# Tuning a minibinder against a Nudix hydrolase domain

Our target is a Nudix hydrolase domain-containing protein from Bacillales. The site we are looking at brings together a helix near its C-terminus, a short stretch of strand and neighbouring loops, offering both charged side chains and nonpolar surfaces.

Here is the target: MEIIYTICFITRTTYNEDEVLMLFRKKEPNRDKWNGIGGKIEKGETVLESMEREIREETGLTVKRLTYRGIVTWNETGGMYVYRAEDTGGELSPCDEGELAWKPVQWAMEADEVVSNIKHYLGDVLRQAPPQQFACIYENDRFVSMETKPLPHFAKESALTN

And here is our starting design, a helical minibinder of 85 residues: SSASFSFEDKEELLEEIDAVDEALQNPSLSAEDREKLERALAALWVLAEDYRFAGGDLEEAQESLEPEYQEDIAEGIEVVEELAQ

Predicted starting complex, target first:
């Protein structure tokens, strides 16, 4: 199993609700869907370096604290490293990858316009808990189920690499 | 210090996280031991995050860790050691 993607859910709290920064994708994968901030890990990058680069490139933000939340996997073949962060008031920059918007967290957990697996794990990503594996199973490109499991060793190692 | 634990490097921290995860899979755990291990796992990940934010300075991260988390880790280490006998 080789994990070559990163994703981050950047949140902020308003007076009435928590919001998450979403990217409406203009490019594949997930074209015409709202997704978190992230992308493919480049050669020579650590996971953390990749996550910080994607956040800067896609949003213009510099986040103070990236909290490791584990991995999302699909069919035990691939996946992405998952982080969360809080927005500290930076200004968003325009993004080539698509359109950025702050969305209510509850909307992100329910809306069909969001990448389909996010509703199954976003709540756990935003909780105060140890990082985990969110093991998603797909059949014929259709989501079937998700199991939450302890992290495999390599995913713990990756978390401690700068 | 001498009372509970001291990890010398990230490999030791990783080994303890692995040991706690493995112990949590034991079907014979008492409810008390399970709770101690769960608190220890949470506290170990707080330490791991603080380690990263300290620039990889594990000694500093351990020294500044809140006493409640230090106690949780120490209790989890004890449960792991008891289970390994």
């Amino acid at each position: 199993m080789e994990i070559i993607y990163t994703i981050c859910f950047i949140t902020r709290t308003t007076y009435n609700e928590d919001e998450v920064l979403m990217l409406f994708r203009k490019k594949e994968p997930n074209r015409d869907k709202w997704n978190g901030i992230g992308g493919k890990i480049e050669k020579g990058e650590t996971v953390l370096e990749s996550m910080e680069r994607e956040i800067r490139e896609e949003t213009g933000l510099t986040v103070k604290r990236l909290t490791y939340r584990g991995i999302v996997t699909w069919n035990e073949t691939g996946g992405m490293y998952v982080y969360r962060a809080e927005d500290t008031g930076g200004e968003l920059s325009p993004c080539d990858e698509g359109e950025l918007a702050w969305k209510p967290v509850q909307w992100a957990m329910e809306a069909d316009e969001v990448v389909s697996n996010i509703k199954h794990y976003l709540g756990d990503v935003l909780r105060q808990a140890p990082p985990q594996q969110f093991a998603c199973i797909y059949e014929n490109d259709r989501f079937v189920s998700m199991e939450t499991k302890p992290l495999p060793h390599f995913a713990k190692e990756s978390a401690l690499t700068n | 210090s001498s009372a509970s634990f001291s990890f010398e490097d990230k490999e030791e921290l990783l080994e303890e996280i692995d040991a706690v995860d493995e112990a949590l899979q034991n079907p014979s755990l008492s409810a008390e031991d399970r709770e101690k291990l769960e608190r220890a796992l949470a506290a170990l990940w707080v330490l791991a995050e603080d380690y990263r934010f300290a620039g990889g300075d594990l000694e500093e991260a351990q020294e500044s860790l809140e006493p409640e988390y230090q106690e949780d880790i120490a209790e989890g280490i004890e449960v792991v050691e008891e289970l390994a006998q």

All the structures and binding effects we discuss are computed, and it would take experiments to confirm them.

At the start, the binder's first helix lies against the target helix carrying His153, Lys156 and Leu160. Its second helix also reaches the target's Pro130 and the stretch from Arg65 to Tyr68. Each mutant is made from, and compared with, the best design so far, which I call the working design.

## Glu78Ala

We begin in the binder's fourth helix, where Glu78 makes no lasting contact with the target. With Glu78Ala, the predicted hold on the target is about the same. Alanine makes no contact either, which probably explains the tie, and we keep the starting design.

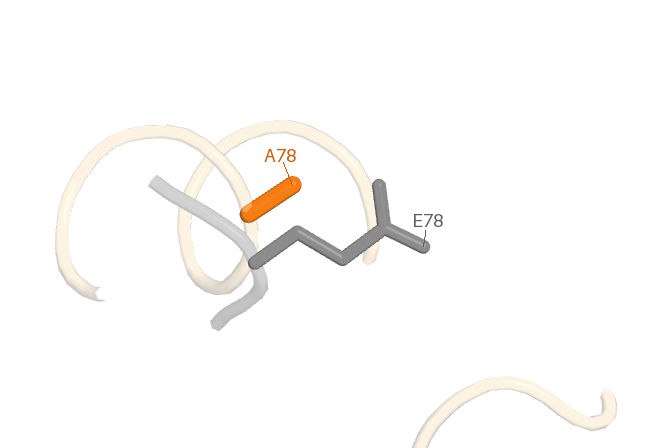
Glu78Ala, with the old side chain in gray and the new in orange; target residues, blue in these close-ups, are too distant to appear here. Throughout, dashed lines are the polar contacts of just the one model drawn; a bond that most other predictions lack is treated as absent in the text.

## Asp21Glu and Leu41Ile

Asp21, in the binder's first helix, forms a salt bridge with target Lys156, while Leu41, in its second, rests on target Pro130. Should Asp21Glu and Leu41Ile be made together, recognition of the target is expected to deteriorate. Both interactions survive, so the contacts alone do not explain the loss. We take neither replacement forward.

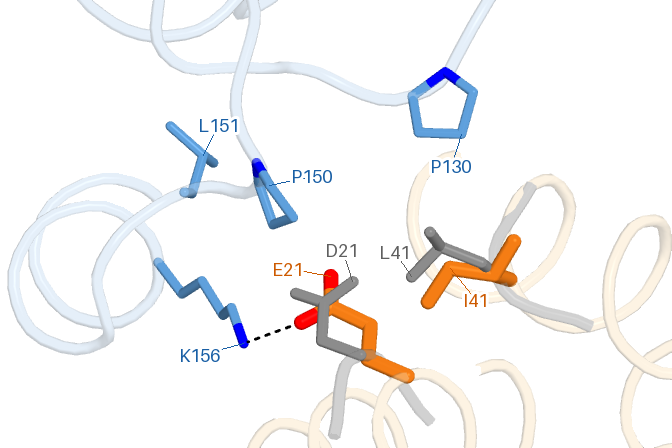
Asp21Glu and Leu41Ile, with target Pro130, Pro150, Leu151 and Lys156.

## Glu49Phe

In the binder's second helix, Glu49 makes a salt bridge to target Arg65 and a hydrogen bond to target Thr67. Glu49Phe versus the working design, in predicted binding: a large advantage to the working design.

The ring settles against target Thr67, Tyr68 and Pro131, but can supply neither polar bond. The binder's Asp50 and Phe53 also let go of target Arg65, and its Leu13 leaves target Leu160. The new packing is apparently poor compensation, so glutamate stays.

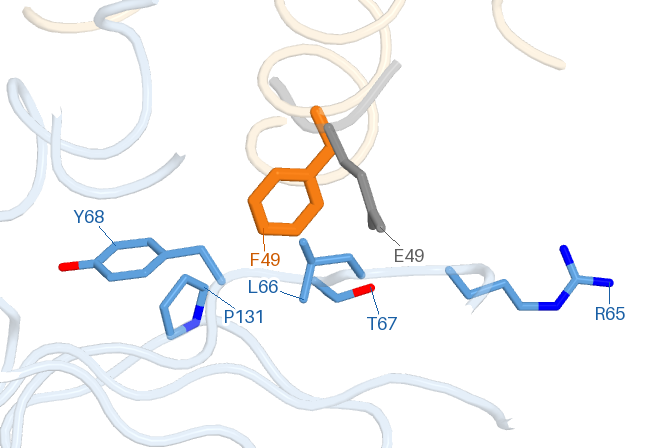
Glu49Phe, with target Arg65, Leu66, Thr67, Tyr68 and Pro131.

## Leu41Arg

Now the binder's Leu41, which lies against target Pro130, becomes arginine. Seemingly, this mutant's computed affinity is about the same as the working design's. Arginine still meets the proline, perhaps using its hydrocarbon stem in place of leucine. Binder Glu49 loses its packing against target Thr67 at no evident cost. We stay with leucine.

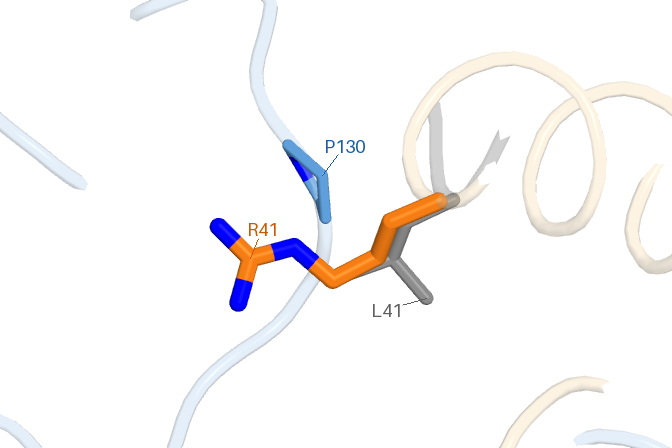
Leu41Arg beside target Pro130.

## Ile17Leu and Phe53Glu

Ile17, in the binder's first helix, leans on target Lys156, and Phe53, in its second, on target Arg65. The binder is changed by Ile17Leu and Phe53Glu. What follows for predicted binding is enhancement.

Leucine keeps the lysine contact. Glutamate still lies along the arginine and adds a salt bridge to it, although binder Glu49 stops packing against target Thr67. The new charge pair is a plausible reason, but we cannot divide the credit between replacements made together. Both enter the working design.

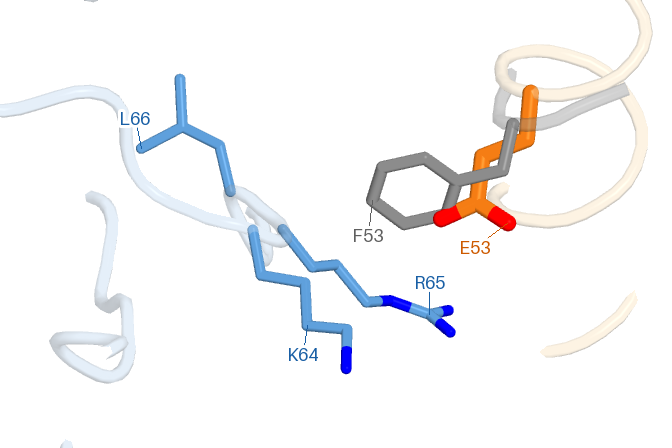
Phe53Glu, with target Lys64, Arg65 and Leu66.

## Asp18Leu and Ala42Met

The binder's Asp18, in helix one, has a hydrogen bond to target His153 and a salt bridge to target Lys156. Its Ala42, in helix two, just grazes target Pro130. With Asp18Leu and Ala42Met, the modelled hold on the target loosens.

Leucine touches both of aspartate's partners without those bonds, and methionine reaches target Ala129 and Pro130. The bridge from binder Glu53 to target Arg65 also disappears. Lost polar interactions may outweigh the added packing, though either replacement could be responsible. Both are dropped.

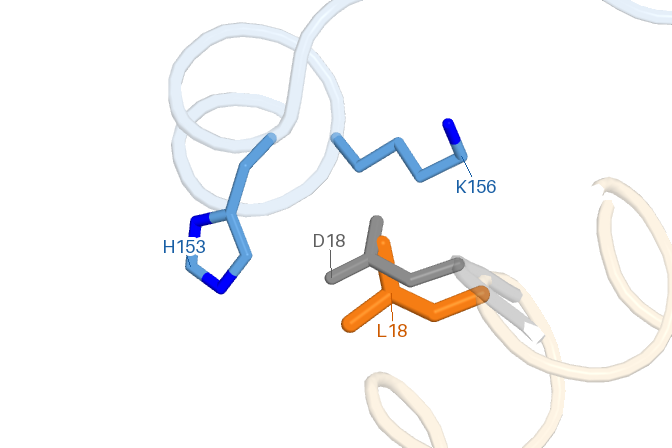
Asp18Leu, with target His153 and Lys156.

## Trp45Leu

From the binder's second helix, Trp45 nestles among target Tyr68, Pro130, Pro131, Leu151, Lys156 and Ala159. Should it become leucine, recognition is predicted to deteriorate sharply. The mutant cannot be placed reliably on the target, so I have no new contacts to describe. Presumably leucine is too small to span strand, loops and helix as the broad indole ring does. We keep tryptophan.

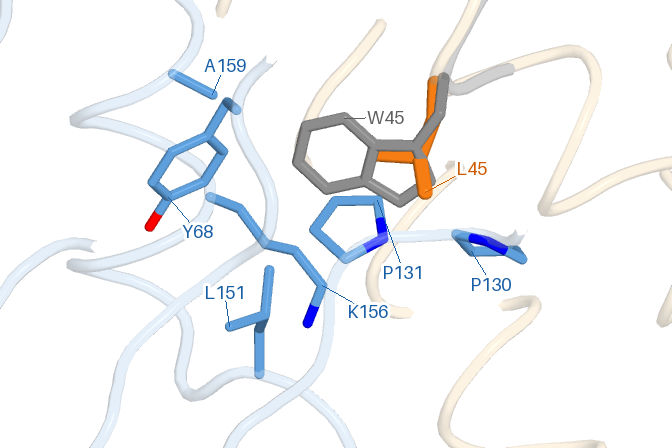
Trp45Leu laid onto the earlier design's pose, among target Tyr68, Pro130, Pro131, Leu151, Lys156 and Ala159.

## Ser6Asp

Ser6 sits in a binder loop, with no regular partner on the target. Ser6Asp versus the working design, in computed binding: roughly a tie. Aspartate finds no partner either, so its charge probably lies too far away to matter. Serine remains.

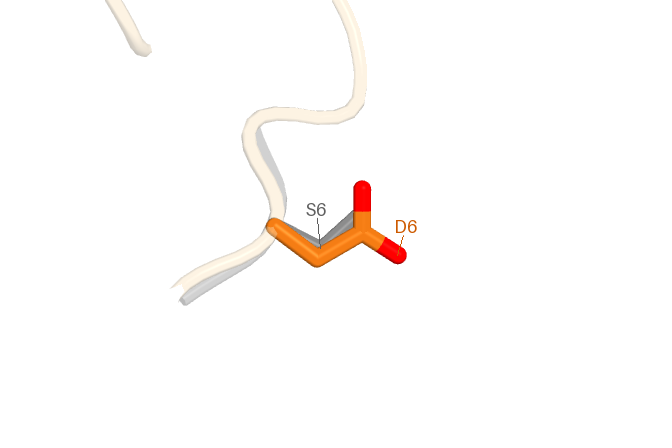
Ser6Asp, with no target residue near enough to draw.

## Leu13Ala and Leu41Val

Here two binder leucines shrink: Leu13, which meets target Leu160 from the first helix, becomes alanine, and Leu41, against target Pro130, becomes valine. Seemingly, the mutant's predicted affinity is lower than the working design's.

Valine still touches the proline, but alanine loses touch with the target. That missing hydrophobic contact is a likely cause. Notice, though, that both mutants with a beta-branched residue at binder position 41 fare worse, and such residues tend to suit helices less well. Neither effect is isolated, and both leucines stay.

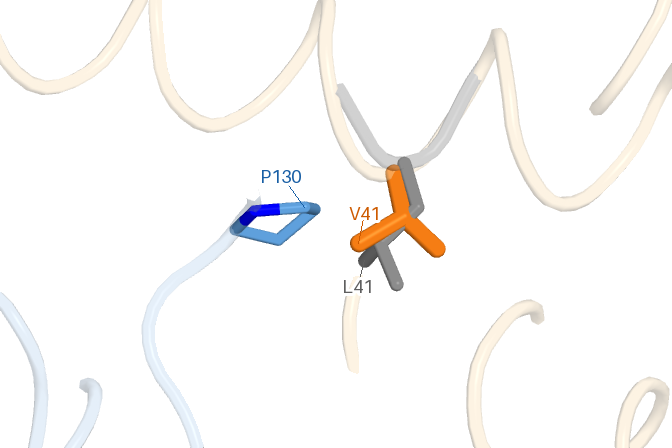
Leu41Val beside target Pro130.

## Leu17His and Ala42Ile

Binder Leu17 rests against target Lys156, and binder Ala42 only brushes target Pro130. The binder is changed by Leu17His and Ala42Ile. What follows for modelled binding is severe impairment.

Histidine hardly reaches the lysine, while isoleucine meets target Ala129 and Pro130, and the binder's Glu49 and Arg52 gain some packing. A polar ring may be a poor partner for lysine's hydrocarbon stem, or isoleucine may sit awkwardly by the loop. We cannot tell which, and we keep neither.

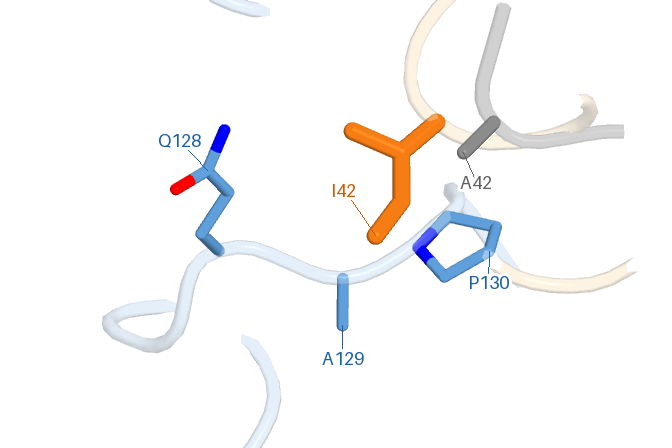
Ala42Ile, with target Gln128, Ala129 and Pro130.

## Asp50Glu

Asp50, in the binder's second helix, pairs with target Arg65 in the starting design but has no stable contact in the working design. With Asp50Glu, the predicted hold is essentially unchanged. The longer side chain only skims that arginine, probably too lightly to help, and aspartate stays.

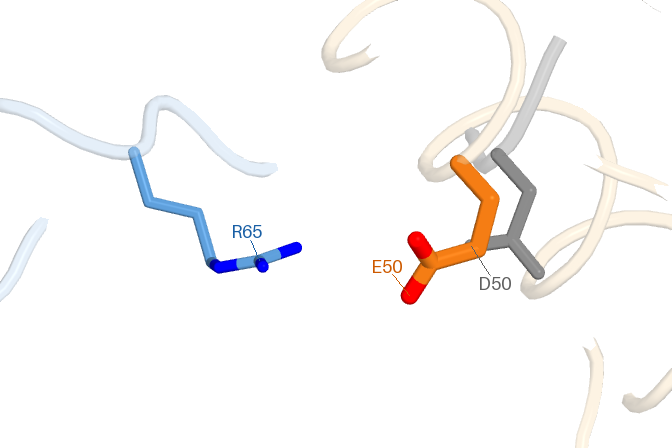
Asp50Glu near target Arg65.

## Leu14Phe

Leu14, in the binder's first helix, fits against target His153, Lys156, Glu157 and Leu160. Should Leu14Phe be made, recognition is expected to deteriorate.

The ring keeps those partners except the histidine, and nearby contacts shift. Binder Lys10 gains a salt bridge to target Glu157, and binder Trp45 trades target Ala159 for Leu160, which the binder's Leu13 and Tyr51 no longer touch. The extra bulk seems to unsettle this hydrophobic cluster, so we retain leucine.

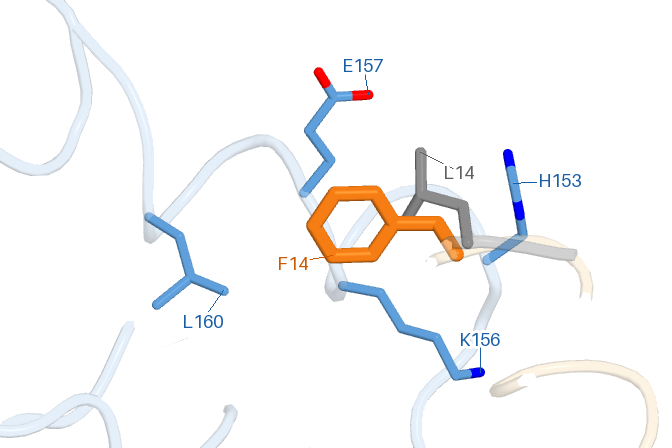
Leu14Phe, with target His153, Lys156, Glu157 and Leu160.

## Arg52Val

From the binder's second helix, Arg52 touches target Leu48 and hydrogen-bonds to the backbone of target Leu66. Arg52Val versus the working design, in predicted binding: advantage to the mutant.

Valine gives up both contacts, lies against target Leu160, and has a backbone hydrogen bond with target Asn162. Binder Glu49 also gains packing against target Arg65. A compact nonpolar side chain probably helps by joining the cluster around the target's Leu160. We carry Arg52Val into the working design.

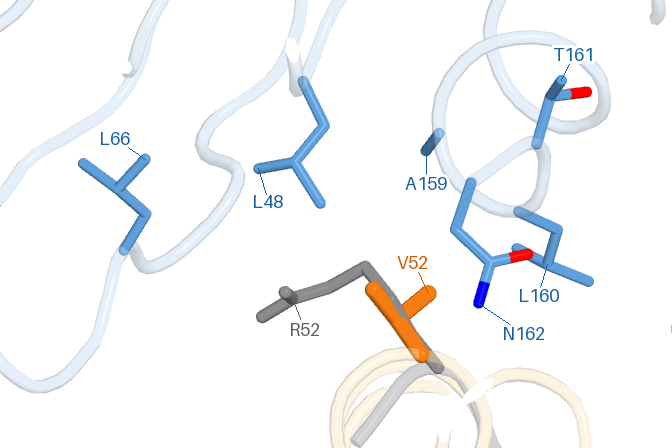
Arg52Val, with target Leu48, Leu66, Ala159, Leu160, Thr161 and Asn162.

## Asp50Glu alongside Val52

In this working design, binder Asp50 once more forms a salt bridge with target Arg65. Seemingly, the Asp50Glu mutant's computed affinity is about the same. Glutamate makes the same bridge, suggesting that either acid serves here, and we leave aspartate in place.

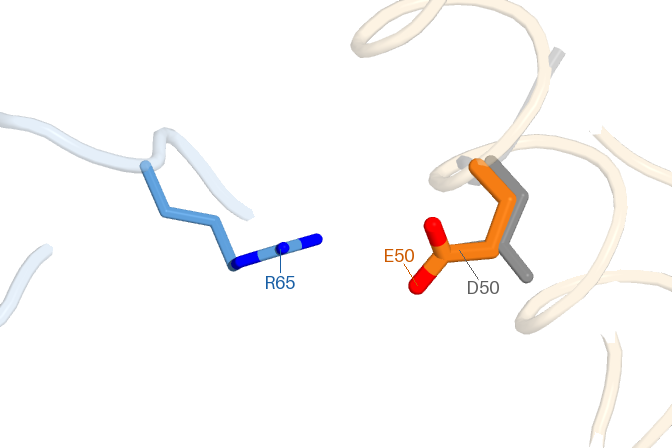
Asp50Glu beside target Arg65.

## Ala42Glu

The binder's Ala42 has only glancing contact with target Pro130. The binder is changed by Ala42Glu, and what follows for predicted binding is no clear net effect. Glutamate gains a hydrogen bond to target Gln128, but that may merely replace bonds to water. Alanine stays.

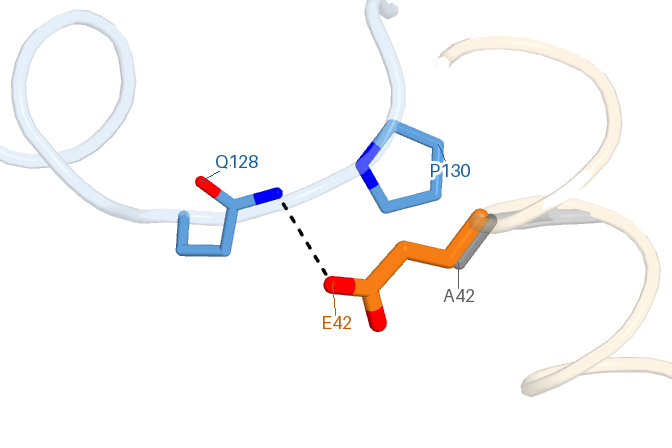
Ala42Glu, with target Gln128 and Pro130.

## Glu60Ala

Glu60, in the binder's third helix, does not engage the target. With Glu60Ala, the modelled hold is much as before. Alanine is also out of reach, so this charge appears to matter little for binding. The working design stands.

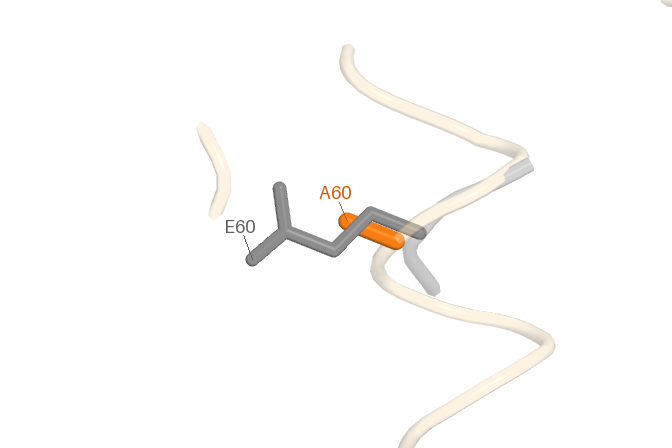
Glu60Ala, with no target residue within drawing range.

## Ser64Ala

Ser64, in the same binder helix, likewise lacks a lasting target contact. Should Ser64Ala be made, recognition is expected to continue more or less unaltered. Alanine adds no contact, presumably because it too is remote from the site, and we keep serine.

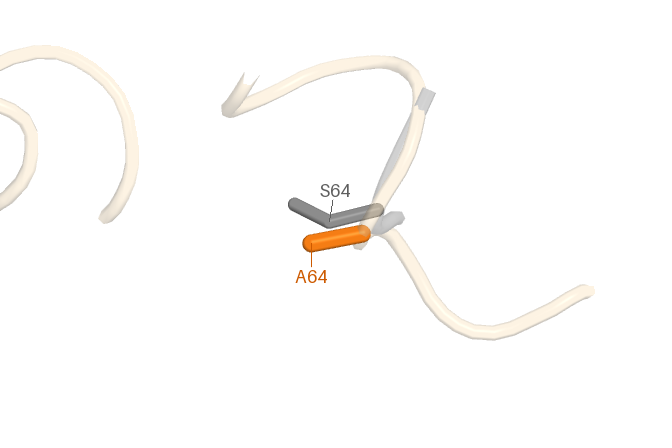
Ser64Ala, with the target too distant to be drawn.

## Ile17Leu, Arg52Val and Phe53Glu together

Our best design overall carries these three replacements. It is predicted to bind far better than the starting design, and its interface is modelled with confidence.

Here is its sequence: SSASFSFEDKEELLEELDAVDEALQNPSLSAEDREKLERALAALWVLAEDYVEAGGDLEEAQESLEPEYQEDIAEGIEVVEELAQ

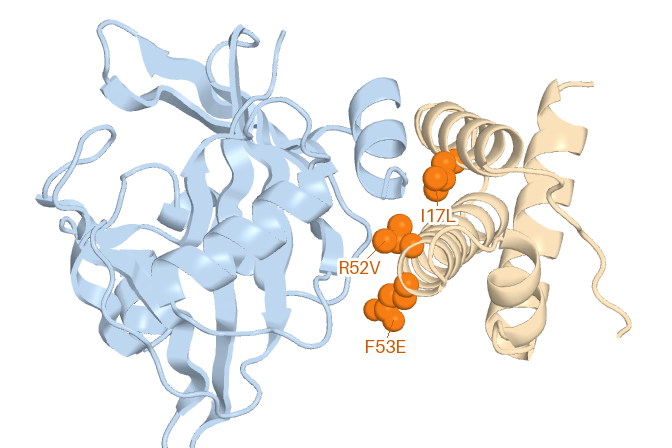
The whole final complex, with the target pale blue, the binder pale orange, and the side chains changed by Ile17Leu, Arg52Val and Phe53Glu as orange spheres.

So what does this target want from a binder? The predictions favor a broad aromatic anchor, the binder's Trp45, between the target's proline loop and C-terminal helix. They favor nonpolar packing around target Leu160, supplied by binder Leu13, Leu14, Tyr51 and Val52, with binder Leu17 along target Lys156. And they favor acids facing the target's positive charges: binder Asp18 and Asp21 toward target Lys156, and binder Glu49, supported by Asp50 and Glu53, toward target Arg65.

They argue against shrinking the anchor to leucine, or placing phenylalanine at binder position 49 or 14. From paired replacements, and so with less certainty, they also discourage alanine at 13, histidine at 17, leucine at 18, glutamate at 21, beta branching at 41 and large hydrophobic side chains at 42. The replacements tried away from the interface leave predicted binding about where it is.